The target was a DUF2314 domain-containing protein from Gammaproteobacteria. The site combined a largely hydrophobic helical surface with neighbouring strands and loops, and the binder was a 63-residue minibinder.

Target sequence: MNKIIGLILLALAACSSFAEERDTNEIVNVHEQDVAMNAAMLHANQSLETFIERLQNPQEGDSDFALKVKISDEHGVEHFWVTNIAITPDGFEGVVANEARTVEVVDIGHKIKFARDLVSDWSYDSHGVKQGAFTLRVLLKMMPEDQAAYYRKTVGWD

Starting binder sequence: MKKIYLNEFPDDIEIDLKKYTEKQRKFFLKYVKRIAKKTGNKEISSLTEEELENKLDEVYILY

The predicted pose of the binder on its target:
Amino acid sequence: MNKIIGLILLALAACSSFAEERDTNEIVNVHEQDVAMNAAMLHANQSLETFIERLQNPQEGDSDFALKVKISDEHGVEHFWVTNIAITPDGFEGVVANEARTVEVVDIGHKIKFARDLVSDWSYDSHGVKQGAFTLRVLLKMMPEDQAAYYRKTVGWD
Amino acid sequence: MKKIYLNEFPDDIEIDLKKYTEKQRKFFLKYVKRIAKKTGNKEISSLTEEELENKLDEVYILY
């Protein structure tokens, strides 16, 4: 099995199929996807206090607290979900939960420390409903509706 | 390429490209290459859309 180090997708297509030319539609959709994904990552970072407050004051039914973290080295840029989150004076620490496929500086299972400004998403479950996950919300919009509906139900959004 | 995986927690999300129209698949391929270029993934960004579609069975999305 050939596994190639992967990539990121965004969800947001606003083009009408009746009026679209191939080149115009492709340019608008890709640009709009970039904009939506950047907006989601920014929103997640700007709303980190919601995650922090809940992490420090967990309610019954809360679980699966995780942060998505941007890591870079000479091989590229990669975002990782990080679990077992603790707050530190300079940001956070936790355990990397995805296999590294581009960068070599971290890998699954490593305990890492990172600054707040590297956080690109956050999530936790509350009674089976995923909270946050702003980047996932964007990505699901790019999927065929039956696949997107399956995952929305899985995470408690429908 | 037949499948794209989103690196998610607790489990990856699998996107099955066979369920997409040809237009949707072409959009995904262009977007995959754009993200690869932005994130420095030279293995992916150096491929044409046809090479990406035909030479790889699966790709992981690392956002």
């Amino acid at each position: 099995m050939n596994k190639i180090i992967g990539l990121i997708l965004l969800a947001l297509a606003a083009c009408s199929s009746f009026a679209e030319e191939r080149d115009t539609n492709e340019i608008v959709n890709v640009h709009e996807q970039d904009v939506a994904m950047n907006a989601a990552m920014l929103h997640a970072n700007q709303s980190l206090e919601t995650f922090i407050e809940r992490l420090q004051n967990p309610q019954e039914g809360d679980s699966d607290f995780a942060l998505k973290v941007k890591i870079s080295d000479e091989h590229g840029v990669e975002h990782f979900w990080v679990t077992n989150i603790a707050i530190t004076p300079d940001g956070f620490e936790g355990v990397v939960a995805n296999e590294a496929r581009t960068v070599e500086v971290v890998d699954i299972g490593h305990k890492i420390k990172f600054a707040r400004d590297l956080v690109s998403d956050w999530s936790y479950d509350s009674h089976g409903v995923k909270q946050g996950a702003f980047t996932l919300r964007v990505l699901l919009k790019m999927m065929p509706e039956d696949q997107a509906a399956y995952y929305r139900k899985t995470v408690g959004w429908d | 390429m037949k499948k794209i995986y989103l690196n998610e927690f607790p489990d990856d999300i699998e996107i099955d490209l066979k369920k997409y129209t040809e237009k949707q698949r072409k959009f995904f391929l262009k977007y995959v290459k754009r993200i690869a270029k932005k994130t420095g993934n030279k293995e992916i960004s150096s491929l044409t859309e046809e090479e990406l579609e035909n030479k790889l069975d699966e790709v992981y999305i690392l956002y």

All structures and effects described here came from computational prediction, and none was confirmed by experiment. Each design was made from the best one so far, the working design, and compared with it.

The first design carried K19->H, in a binder loop where the lysine rested against the target's Q147. The substitution was predicted to hurt binding badly. No reliable complex emerged, so there were no new contacts to inspect. Histidine is shorter, stiffer and mostly uncharged, but the lysine's modest contact did not explain so large an effect.

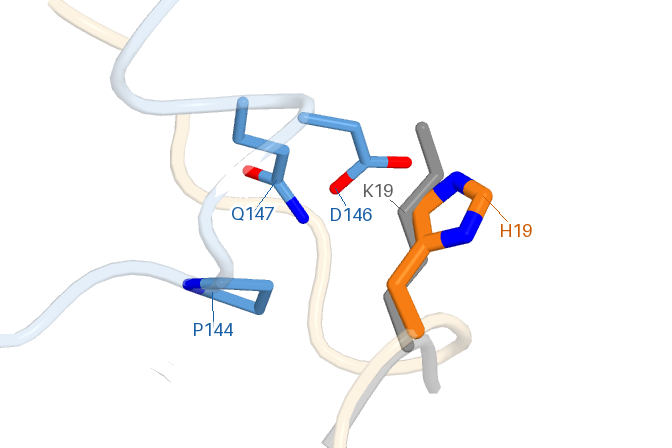
K19->H near target P144, D146 and Q147, with the old side chain in gray, the new one in orange and target residues in blue. In every panel, a dashed line is a polar contact in that particular model; the text counts only contacts that most of the models share.

Y20->L changed the neighbouring loop residue, a tyrosine that lay against target M143 and P144 and hydrogen-bonded to the backbone of M142. The short version was a prediction of better binding, and this became the working design. Leucine kept only the contact with P144. A compact aliphatic group may have fitted more comfortably beside the proline, although the contacts alone did not account for the gain.

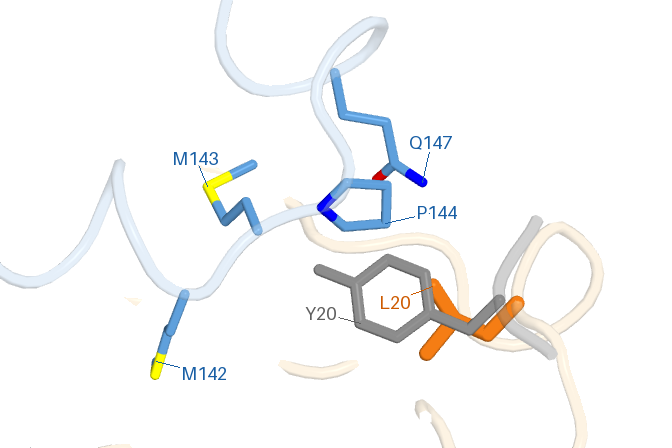
Y20->L with target M142, M143, P144 and Q147.

K19->Y replaced a lysine that, with L20 in place, only grazed target Q147. Applied to this binder, it was predicted to be about neutral, and the lysine stayed. Tyrosine also just brushed Q147, while binder D16 lost its backbone hydrogen bond to that residue. Position 19 seemed to contribute little directly. Since tyrosine was tolerated, neither lost charge nor a ring was a sufficient explanation for the histidine result, though the backgrounds differed.

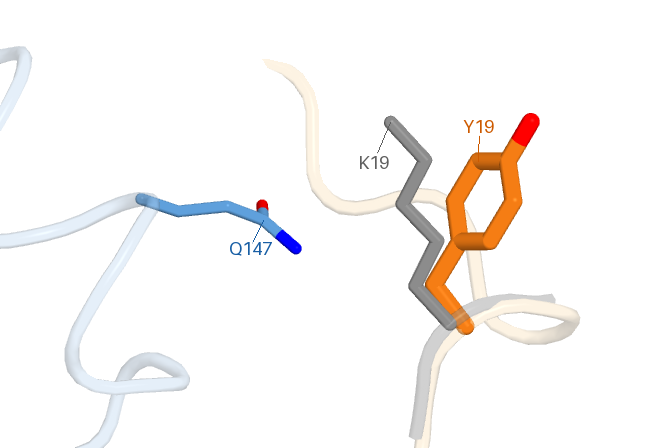
K19->Y beside target Q147.

L62->S sat near the binder's C-terminus, where leucine touched target E78 and R101 and made a backbone-to-backbone hydrogen bond with H79. With serine there, engagement with the target was expected to be impaired, so it was dropped. Serine hydrogen-bonded to the H79 backbone, but the original backbone pairing and the packing were gone. Hydrogen bonds from binder D16 to Q147 and binder Y60 to R101 also disappeared. The hydroxyl may have competed with the main chain for its partner.

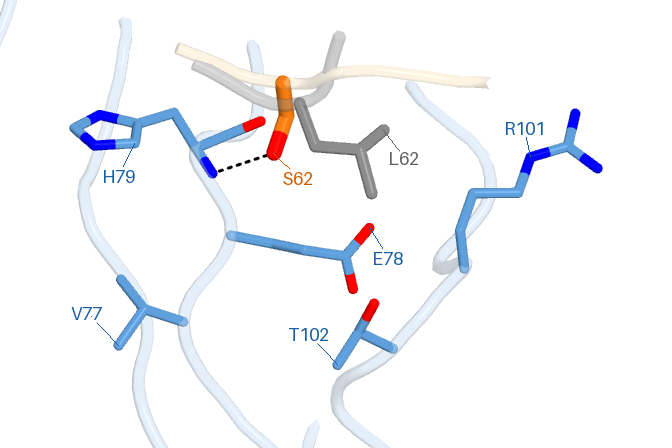
L62->S among target V77, E78, H79, R101 and T102.

Y31->F removed the hydroxyl from a tyrosine in the binder's helix that packed against target V30, Q33 and M142. This variant's predicted affinity sank far below that of the working design. The binder shifted, phenylalanine retained only M142, and binder Y63 lost contact with target M41. The hydroxyl had no identified hydrogen bond to the target, but a polar tip may have helped seat the ring beside Q33.

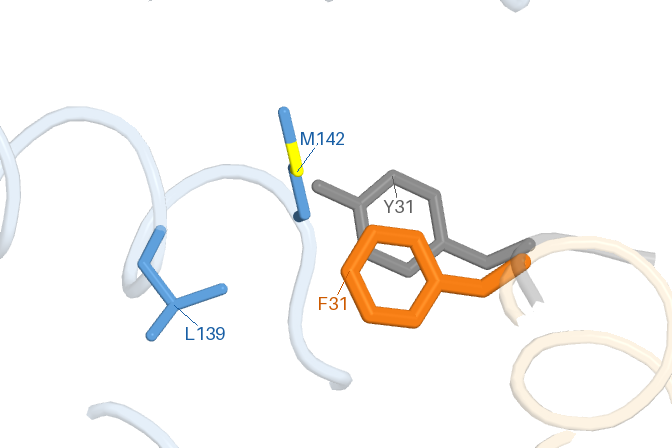
Y31->F with target L139 and M142, the old binder superimposed on the variant's pose.

F28->L altered another helix residue, whose ring lay against target M142. In the prediction, it seemed to hurt binding severely. The variant could not be placed on the target with confidence. Methionine packs well against aromatic faces, and leucine perhaps lacked the surface to cover it or to support the neighbouring binder rings.

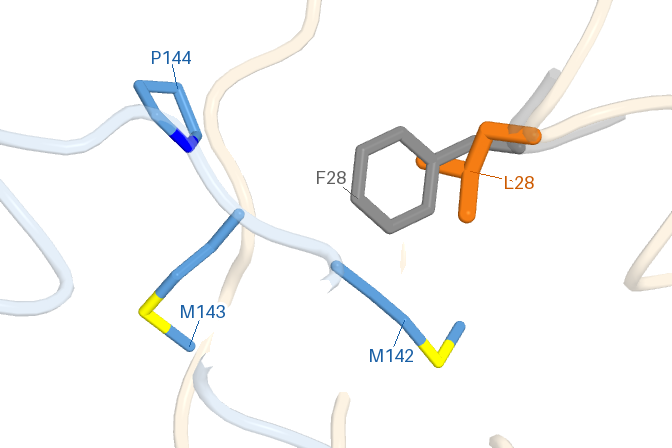
F28->L near target M142, M143 and P144.

L62->F replaced the leucine that contacted target E78 and R101 and paired with the H79 backbone. The computed verdict was much worse binding. Phenylalanine still reached E78 and R101, but the backbone hydrogen bond was lost, the pose moved, and binder F27 came away from target Q33. The larger ring probably pushed the main chain out of position. As with serine, the poorer result coincided with loss of the backbone pairing.

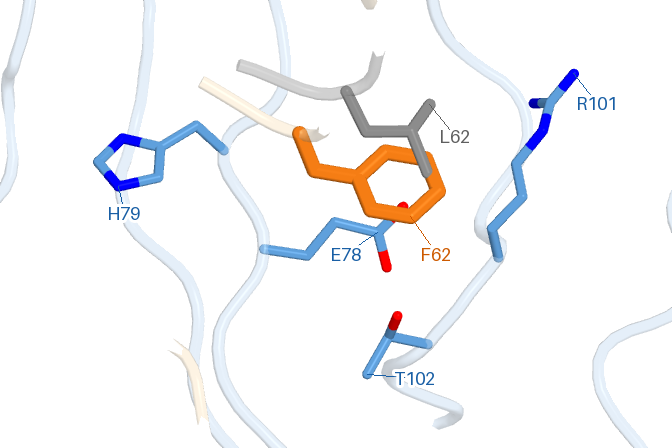
L62->F with target E78, H79, R101 and T102.

E14->D shortened a side chain in the binder's second strand, at a residue that hydrogen-bonded through its backbone to target Y151. It was predicted to be strongly detrimental. No trustworthy binding mode was found, even though the charge was conserved. Aspartate favors strands less than glutamate does, so it may have disturbed the backbone that presented this bond.

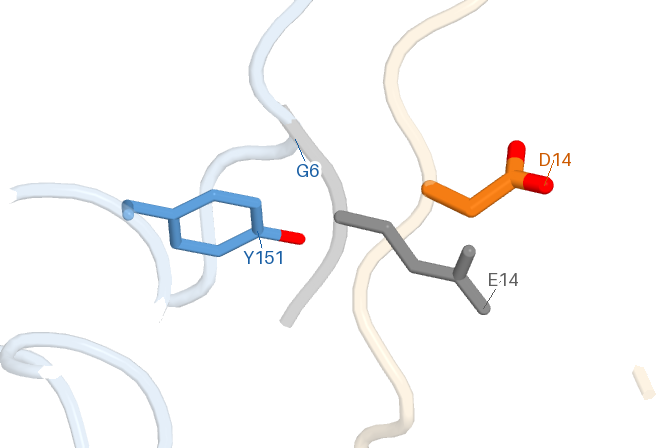
E14->D with target G6 and Y151.

F9->W enlarged a binder loop residue nestled among target D64, A66, W81, T83 and A97. With tryptophan there, engagement was expected to be greatly impaired. The indole kept these neighbours except A66, and the binder moved. Binder E8, Q24 and F28 gained contacts with target W81, P144 and M143, respectively, while binder N7, D16 and F27 lost theirs with N98, Q147 and N29. The pocket was apparently sized for phenylalanine, and contacts gained elsewhere did not compensate.

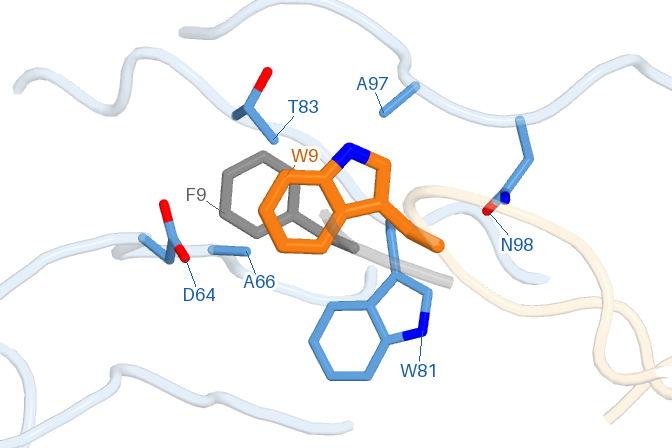
F9->W among target D64, A66, W81, T83, A97 and N98.

F27->Y added a hydroxyl to a ring in the binder's helix that touched target N29, V30, Q33 and M142. The variant's modelled affinity fell well below that of the working design. Tyrosine hydrogen-bonded to the N29 backbone and still packed on N29 and V30, and binder K19 gained a salt bridge to target D146. However, the ring left Q33 and M142. Satisfying the hydroxyl may have drawn it out of more valuable packing.

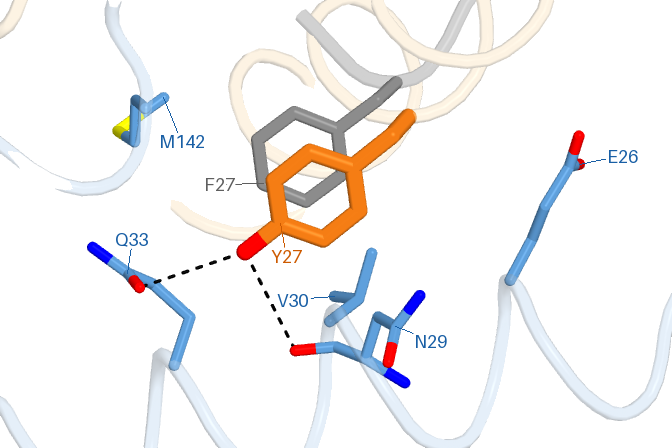
F27->Y with target E26, N29, V30, Q33 and M142.

I13->M changed a second-strand isoleucine that sat against target L136, M143 and Y151. According to the prediction, it did considerable harm to binding. The variant had no dependable bound arrangement. Methionine is hydrophobic too, but it is flexible and unbranched, so the position probably depended on isoleucine's shape and preference for strands as well.

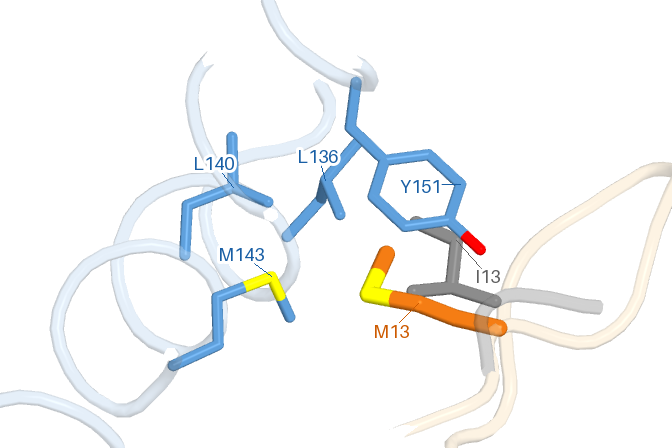
I13->M near target L136, L140, M143 and Y151.

D16->A trimmed a residue in the same binder strand whose backbone hydrogen-bonded to target Q147. In short, the prediction was far worse binding. The complex could not be modelled confidently. Alanine could in principle have made the same backbone bond, so the interface contacts did not explain this. The carboxylate may have helped organize the binder's own adjoining loop.

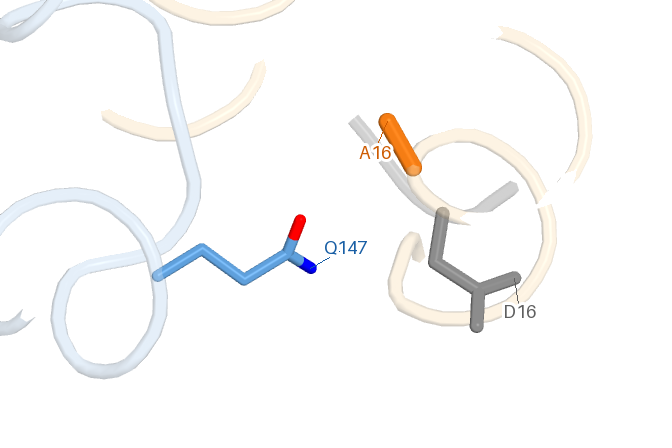
D16->A beside target Q147, the variant superimposed on the earlier design's pose.

I15->W put a large ring in place of the strand isoleucine that contacted target M143. On this binder, it was predicted to be highly detrimental. No convincing pose resulted. The indole was probably too bulky for the space between the binder strand and the target surface.

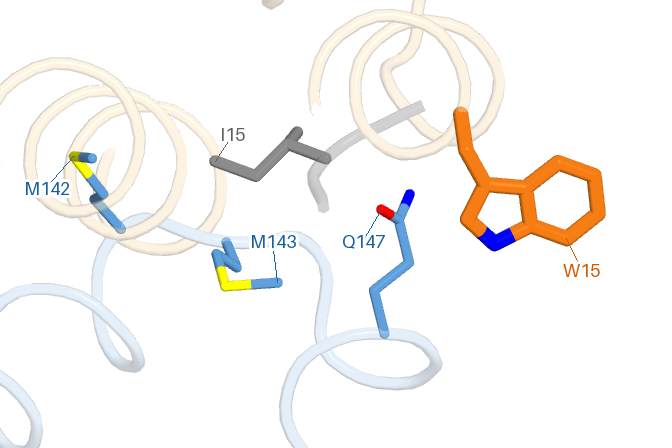
I15->W with target M142, M143 and Q147, the variant superimposed on the earlier design's pose.

K38->R exchanged a lysine in the binder's helix that both packed and formed a salt bridge with target D34. With arginine, engagement was expected to suffer greatly. The salt bridge survived, but the packing on D34 did not, and the binder shifted. Binder F27 lost target Q33, and binder L62 lost its backbone bond to H79. The broader guanidinium group may have demanded a geometry that the rest of the interface could not follow.

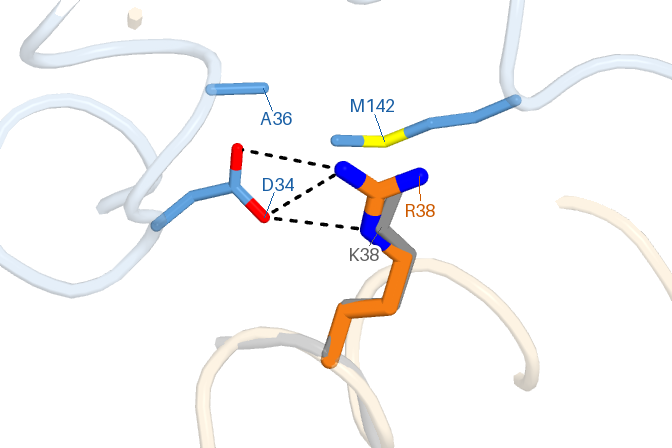
K38->R with target D34, A36 and M142, the old binder superimposed on the variant's pose.

L6->W enlarged a residue in the binder's first strand that touched target L139. This variant's predicted affinity rose above that of the working design, which it replaced. Tryptophan kept L139 and also reached target M37 and T135. Binder I13 gained contact with L139 and binder Q24 with P144, while binder E8 packed against W81 but gave up hydrogen bonds to W81 and N98. The indole probably filled hydrophobic space that leucine had left open.

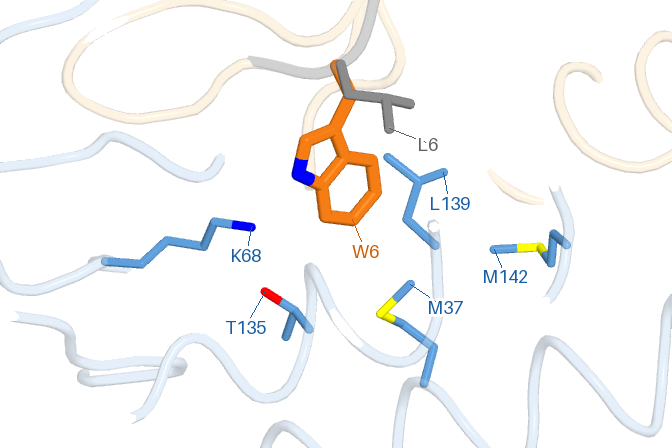
L6->W among target M37, K68, T135, L139 and M142.

I13->E introduced a charge at the binder isoleucine that now contacted target L136, L139, M143 and Y151. It was predicted to hurt binding heavily and was discarded. The position of the bound variant was left uncertain. Burying a carboxylate in this nonpolar patch would be costly, and glutamate, like methionine, lacks the branching of isoleucine.

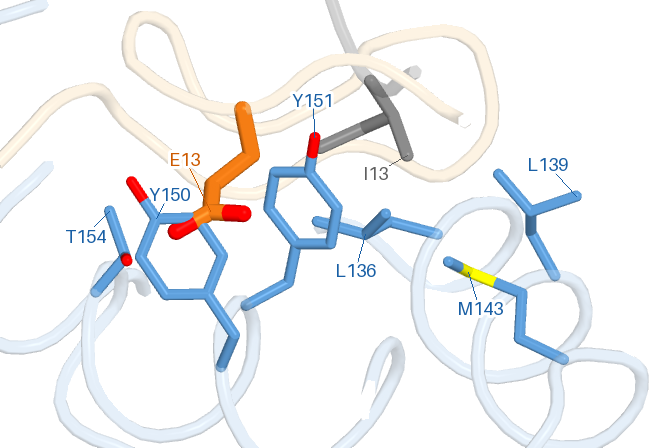
I13->E with target L136, L139, M143, Y150, Y151 and T154, the variant superimposed on the earlier design's pose.

L62->A shortened the binder leucine that lay against target E78 and R101 and bonded to the H79 backbone. The short version was better predicted binding, and the substitution was kept. Alanine let go of R101 but preserved the E78 contact and the backbone pairing. Binder W6 traded target M37 and T135 for M142, binder E8 regained its backbone bond to N98, and binder Y31 picked up V30, while binder N7 lost its backbone bond to W81. Unlike serine and phenylalanine, alanine left the pairing with H79 intact, suggesting that this mattered more than side-chain bulk. It was, however, the only one of these tried with W6 present.

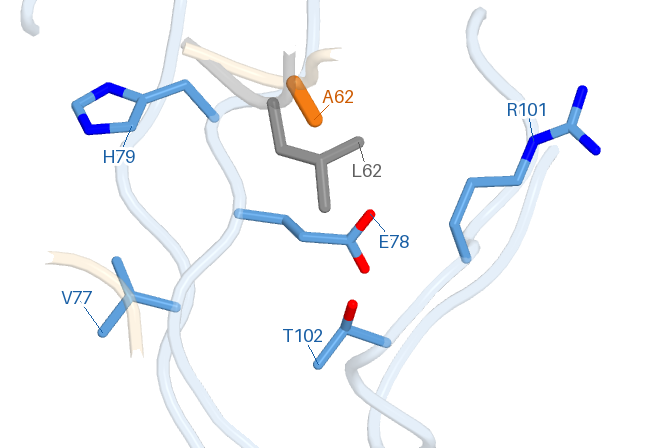
L62->A with target V77, E78, H79, R101 and T102.

The best design overall was L6->W/Y20->L/L62->A. It was predicted to bind far better than the starting binder, with a confidently modelled interface.

Final binder sequence: MKKIYWNEFPDDIEIDLKKLTEKQRKFFLKYVKRIAKKTGNKEISSLTEEELENKLDEVYIAY

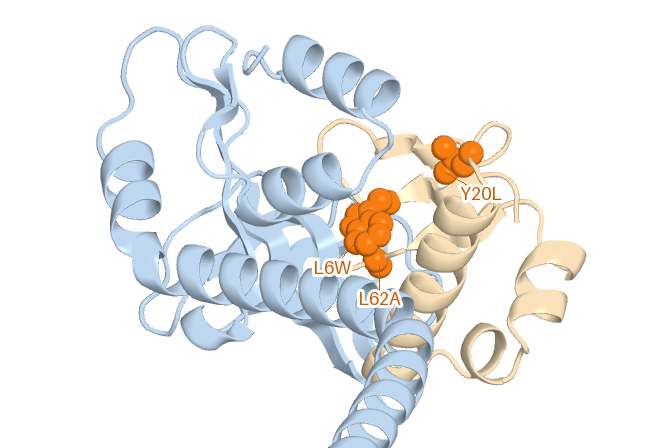
The whole final complex, with the target in pale blue, the binder in pale orange and the side chains that differ from the start as orange spheres.

The predictions favored closely fitted hydrophobic coverage of target L136, L139, M142, M143 and P144. On the binder, that meant tryptophan at 6, branched isoleucines at 13 and 15, leucine at 20, and the helix aromatics F27, F28 and Y31, with a hydroxyl preferred at 31 but not at 27. Phenylalanine at 9 suited the pocket beside target W81.

Around that core, the predictions favored keeping binder E14 and D16, whose backbones bonded to target Y151 and Q147, and lysine at 38 opposite target D34. Position 62 did best with a small nonpolar side chain that preserved backbone pairing with target H79. Binder K30 and R34 supplied further salt bridges, and T39, Y60 and Y63 further contacts, but these were never varied.

The changes predicted to be worth avoiding were extra bulk at 9, 15 or 62, serine at 62, a flexible or charged residue at 13, a smaller one at 28, and histidine at 19. Even conservative swaps at 14, 27, 31 and 38 carried large predicted costs, so on this surface exact shape appeared to matter as much as chemical class.